Target, a bacterial HEAT repeat domain-containing protein: MSNKFLIQALQEHNLPVWDKLHIVLDLAEKKDNEIYPIILDFIEQPEFKRCKGTLIYALENYPPEPLFEKAIDWLIHGEFEVAHGAFNIINKISKLSGDQVDNAYEIIKTFSTNHQNERWRTELLNDVLDMFE

Starting minibinder: MSEEERKALYLRFLKGPYERLLKGLARSGRSSKENLEAFKKAYEEGAQVIRKEGDPYKALDILRDAANKIAN

Predicted structure:
Amino acid sequence: MSNKFLIQALQEHNLPVWDKLHIVLDLAEKKDNEIYPIILDFIEQPEFKRCKGTLIYALENYPPEPLFEKAIDWLIHGEFEVAHGAFNIINKISKLSGDQVDNAYEIIKTFSTNHQNERWRTELLNDVLDMFE
Amino acid sequence: MSEEERKALYLRFLKGPYERLLKGLARSGRSSKENLEAFKKAYEEGAQVIRKEGDPYKALDILRDAANKIAN
């Protein structure tokens, strides 16, 4: 079955969430370029709210650098699985610009100052800030 | 898709989060023997929910609630 047929099925059918995730994981494991923007779109849909961790895991098959800003957002706002998936993506990035680092540093520090975080999130955010130093 | 094939799919989608949450708990310094045993028990309970009831969302809730309890 061709990748194009599977992608068309995601767009043209009212498939159950679990059938969509099956297709997504299979195509992401093959590093299919057409599924990549679909994964990004699915992460934002309410239908996949309880499956964001699995979708973020699928993104680990792709270059991490374009995902940096999204991963900072997921790190801050995600539940435990999502936040740790975001950390995995950030940890794989080999090059960041000084502006990217400065902006991410400010976002994380502002969030930490304005919110009472669970201990695990405070620890995880500090680990990321340490990477920038 | 047969009921058995669908349950196998649900078990795969429980196992993924189980392994990722376990790795996250270890990274955060929460992998004591007591914690690991409690988390494994939650995974086994979730798997039984899938086998008996076919409910992957209830299974994931069991697993995630256990991870959150250990993490906090």

All structures and outcomes here were predicted by computer, not measured in the lab.

## Variant 1: P17A

Introduced into the starting design, P17A produced a gain in predicted binding and became the current lead. In binder helix 1, Pro17 had grazed target Thr54 and Glu81, while alanine grazed only Glu81. These contacts did not explain the gain, but removing a proline may have steadied the helix.

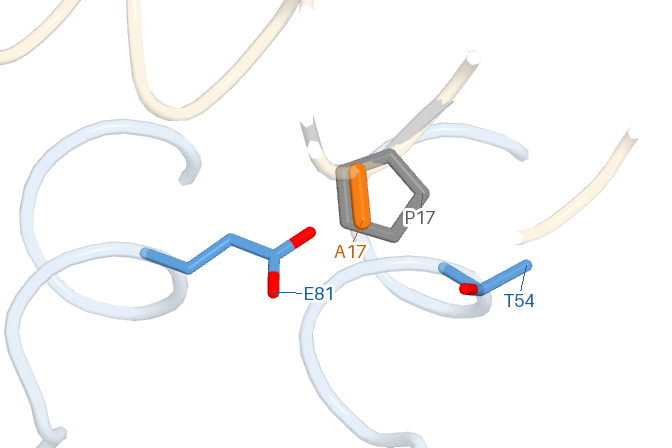
P17A, with the old side chain in gray, the new one in orange, and target Thr54 and Glu81 in blue. Here and below, any dashes link polar atoms that lie close in one sampled model; some don't hold up in repeat predictions, and the text doesn't count them.

## Variant 2: L9H

L9H weakened predicted binding and was dropped. Leu9, in binder helix 1, had rested against target Trp18 and His22. Histidine hydrogen-bonded to His22 but lost Trp18, suggesting that the polar bond was a poor trade for leucine's hydrophobic coverage.

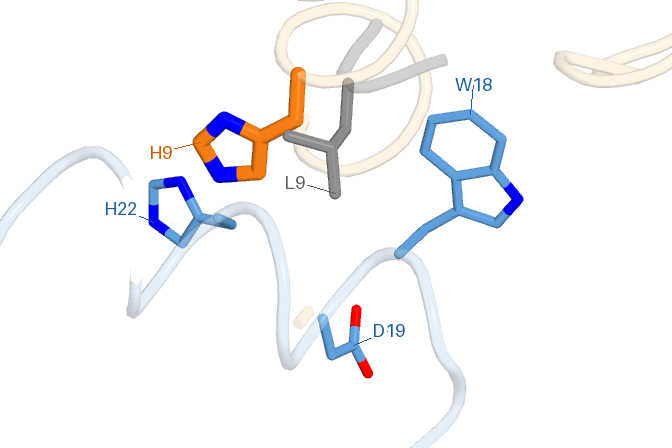
L9H beside target Trp18, Asp19 and His22.

## Variant 3: F13I

With F13I, predicted binding went sharply downward, and the lead stood. From binder helix 1, Phe13 had spanned target Trp18, Leu21, His22, Leu25 and Thr54. Isoleucine reached only Trp18 and Leu25, probably leaving this largely hydrophobic patch underfilled.

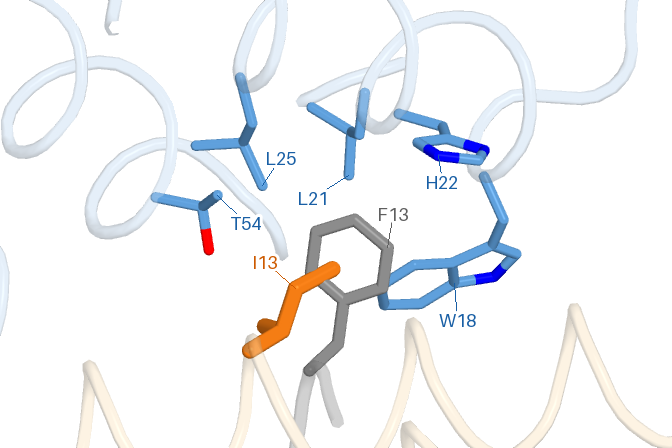
F13I among target Trp18, Leu21, His22, Leu25 and Thr54.

## Variant 4: F13R/L21A/R30M

The computed effect of F13R/L21A/R30M was strongly unfavorable, and none was kept. The binder shifted, its Arg13 leaving the hydrophobic patch for a salt bridge with target Glu81. Binder Ala21 kept target Phe80 but traded Glu81 for His84, and Met30 touched target Glu123 without arginine's salt bridge. Losing Phe13 probably contributed, given variant 3.

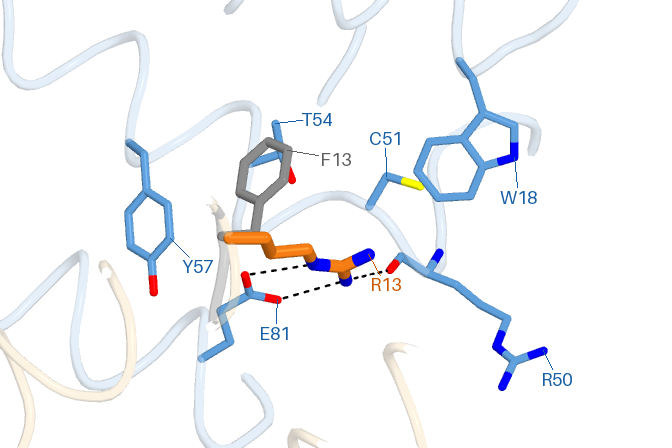
F13R near target Trp18, Arg50 and Glu81, with the old binder laid onto the new pose.

## Variant 5: M1F/Y57E/A71V

M1F/Y57E/A71V yielded a much looser predicted binder and was discarded. At the binder's N-terminus, Phe1 lay against target Asp19 and His22. In helix 3, Glu57 turned tyrosine's packing against target Arg50 into a salt bridge, and Val71 kept alanine's contacts with target Phe80 and Trp120. Binder Leu9 and Phe13 lost some packing, but no single swap could be blamed.

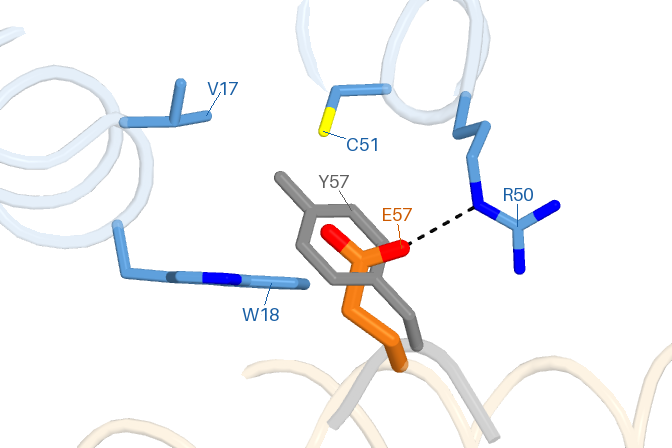
Y57E beside target Trp18 and Arg50.

## Variant 6: R30Q

Carrying R30Q, the binder was predicted to bind worse than the current lead, so arginine stayed. This binder loop residue had formed a salt bridge with target Glu123. Neutral glutamine found no lasting partner, suggesting that the charge pairing mattered.

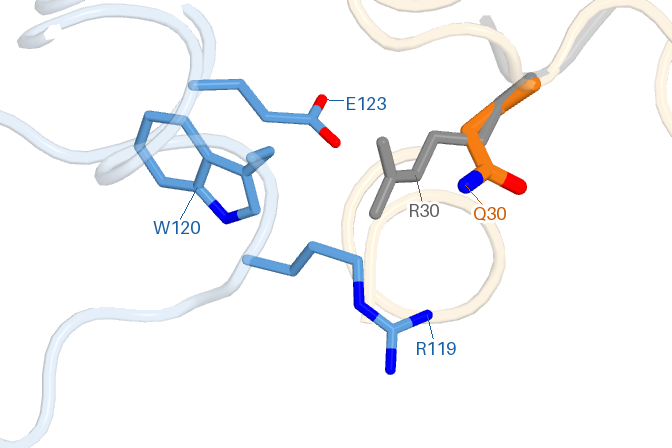
R30Q near target Arg119, Trp120 and Glu123.

## Variant 7: L21Q

L21Q produced a gain in modelled binding and joined the current lead. In binder helix 1, glutamine lay against target Phe80 and Glu81 as leucine had. The benefit may have come from adjustments elsewhere: binder Arg64 and Ala67 gained packing against target Glu79 and Phe80 respectively, and binder Asn68 hydrogen-bonded to target Trp120.

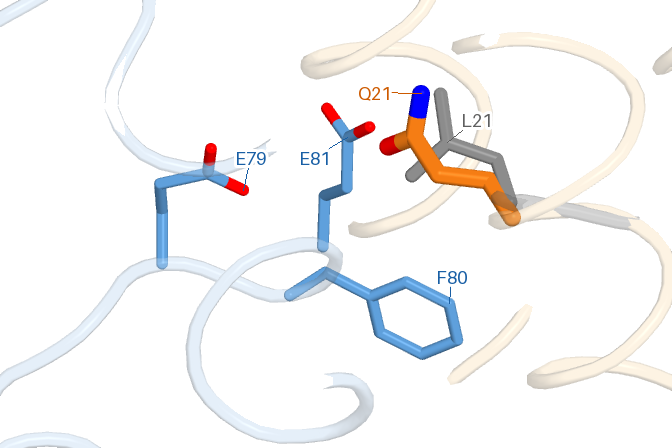
L21Q beside target Glu79, Phe80 and Glu81.

## Variant 8: L60Y

L60Y left predicted binding essentially unchanged and was not adopted. Both side chains, projecting from binder helix 3, leaned on target Trp18, so the ring and hydroxyl apparently added little.

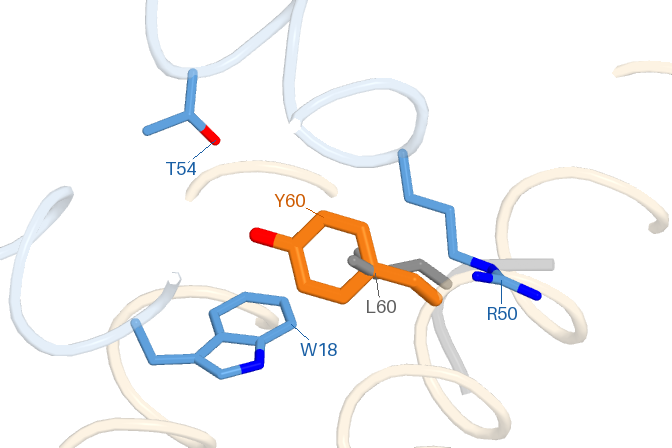
L60Y near target Trp18, Arg50 and Thr54.

## Variant 9: A17D

A17D sent predicted binding steeply downward, and alanine was retained. Where binder Ala17 had only brushed target Glu81, aspartate placed one negative charge beside another. Repulsion was the likely cause, and binder Gln21 and Ala67 also lost their packing against target Phe80.

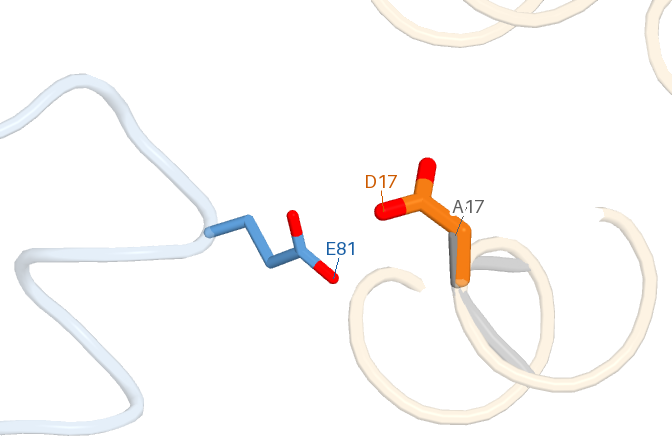
A17D next to target Glu81.

## Variant 10: Y10Q/S28Q/Y57E

The predicted effect of Y10Q/S28Q/Y57E was favorable, and all three swaps entered the current lead. In binder helix 1, Ser28 had scarcely reached target Glu123. The longer glutamine hydrogen-bonded to target His84, Glu123 and the Trp120 backbone. Binder Gln10 still met target Trp18, while Glu57 gave up Trp18 and formed a salt bridge with target Arg50. The Gln28 network was a plausible contributor, though no swap was isolated.

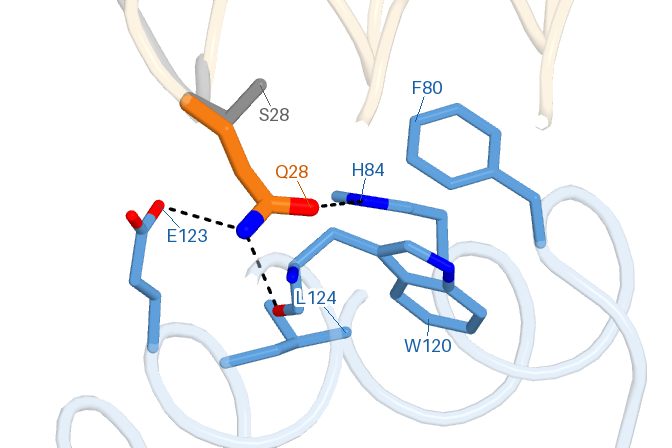
S28Q among target His84, Trp120 and Glu123.

## Variant 11: Q28W

Q28W yielded a far looser binder in the prediction and was rejected. Tryptophan covered target Phe80, His84, Phe87 and Leu124 and hydrogen-bonded to Asp127. However, glutamine's hydrogen bonds vanished and binder Arg27 lost target His84. Bulk apparently could not replace that polar network.

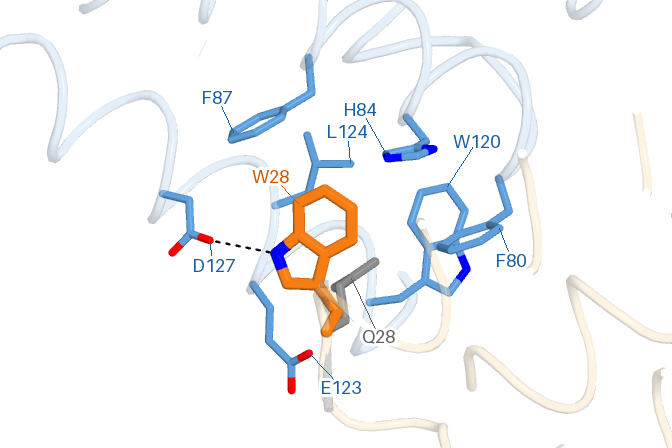
Q28W among target Phe80, His84, Phe87, Leu124 and Asp127.

## Variant 12: R6N

Carrying R6N, the binder was expected to bind much like the current lead, which stood. In binder helix 1, Arg6 had touched target Trp18 and formed a salt bridge with Asp19. Asparagine only skimmed Asp19, so this bridge seemed dispensable.

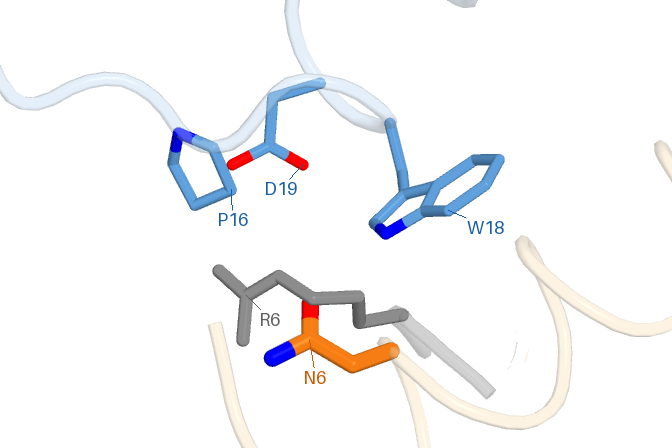
R6N near target Pro16, Trp18 and Asp19.

## Variant 13: R30E

R30E produced a large loss in predicted binding and was dropped. Binder Arg30 had paired with target Glu123 despite the nearby positive charge of target Arg119. Glutamate held no stable contact, and the binder adopted a different pose, possibly because attraction to Glu123 had become repulsion.

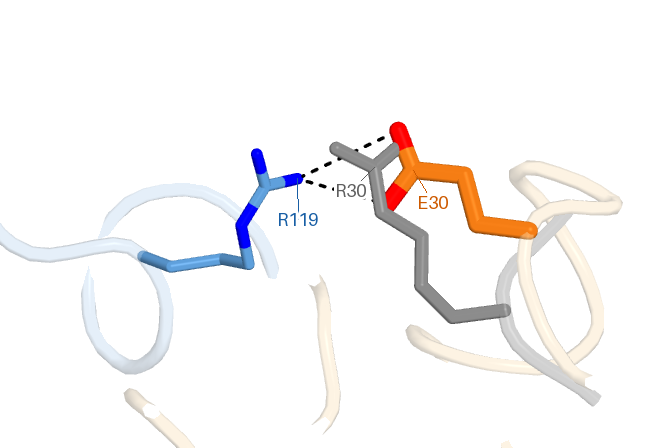
R30E and target Arg119, with the old binder laid onto the new pose.

## Variant 14: F13T/Q21L/Q28N

F13T/Q21L/Q28N greatly weakened modelled binding and was not kept. Binder Thr13 touched target Trp18 and Thr54 but lost Leu21, His22 and Leu25 on the target. Binder Leu21 made the same contacts as glutamine, and Asn28 preserved the hydrogen bonds of Gln28. The missing Phe13 ring was the likeliest cause, though undoing L21Q may have added to it.

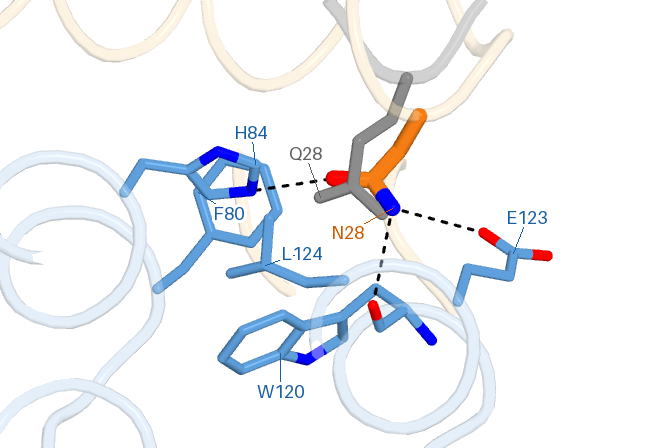
Q28N among target His84, Trp120 and Glu123.

## Variant 15: A17P/Q21L/Q28S

With A17P/Q21L/Q28S, computed binding fell a long way, and the lead stood. These swaps restored three starting residues. Contacts at binder positions 17 and 21 hardly changed, but Ser28 lost the bonds to target His84, Trp120 and Glu123. The drop fitted the earlier gains without showing each swap's share.

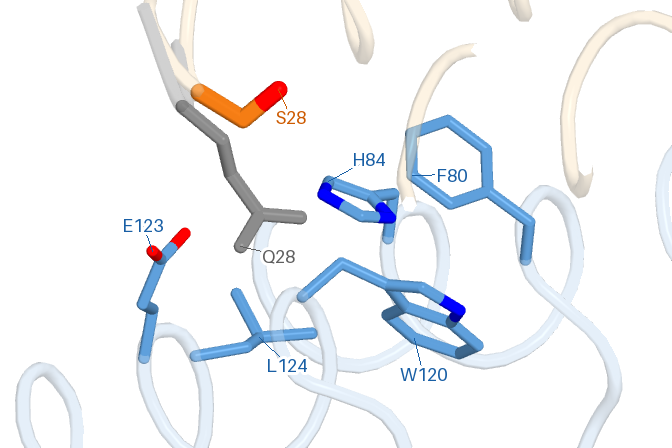
Q28S near target Phe80, His84, Trp120 and Glu123.

## Variant 16: N72D

The predicted effect of N72D was roughly neutral, and asparagine stayed. At the binder's C-terminus, Asn72 had hydrogen-bonded to target Glu118 and the Arg119 backbone. Aspartate made only glancing contact, suggesting that those terminal bonds counted for little.

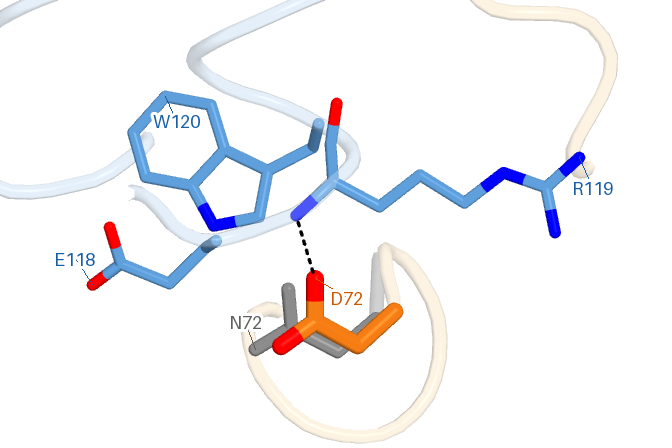
N72D near target Glu118, Arg119 and Trp120.

## Best design

Variant 10 was the best overall. It carried Y10Q/P17A/L21Q/S28Q/Y57E and was predicted to bind far better than the start.

Final sequence: MSEEERKALQLRFLKGAYERQLKGLARQGRSSKENLEAFKKAYEEGAQVIRKEGDPEKALDILRDAANKIAN

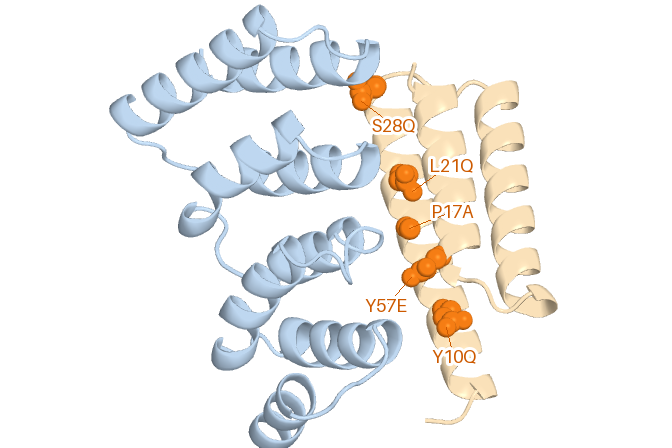
The final complex, with the target in pale blue, the binder in pale orange and the side chains changed from the start as orange spheres.

## What the target wants

The predictions favored a binder whose helix 1 linked a hydrophobic patch to a more polar site. Phenylalanine at binder position 13 covered the patch around target Trp18 and His22, supported by leucine at 9. At the other end, the best design had glutamine at 28 bonding to target His84, Trp120 and Glu123, with arginine at loop position 30 pairing with Glu123. Between them, small, uncharged alanine was preferred at 17, and glutamine over leucine at 21.

Binder positions 6, 60 and 72 tolerated the swaps tried, while those at 10 and 57 were never tested alone. The predictions argued against shrinking binder Phe13, putting histidine at 9, proline or aspartate at 17 or tryptophan at 28, and removing or reversing the positive charge at 30.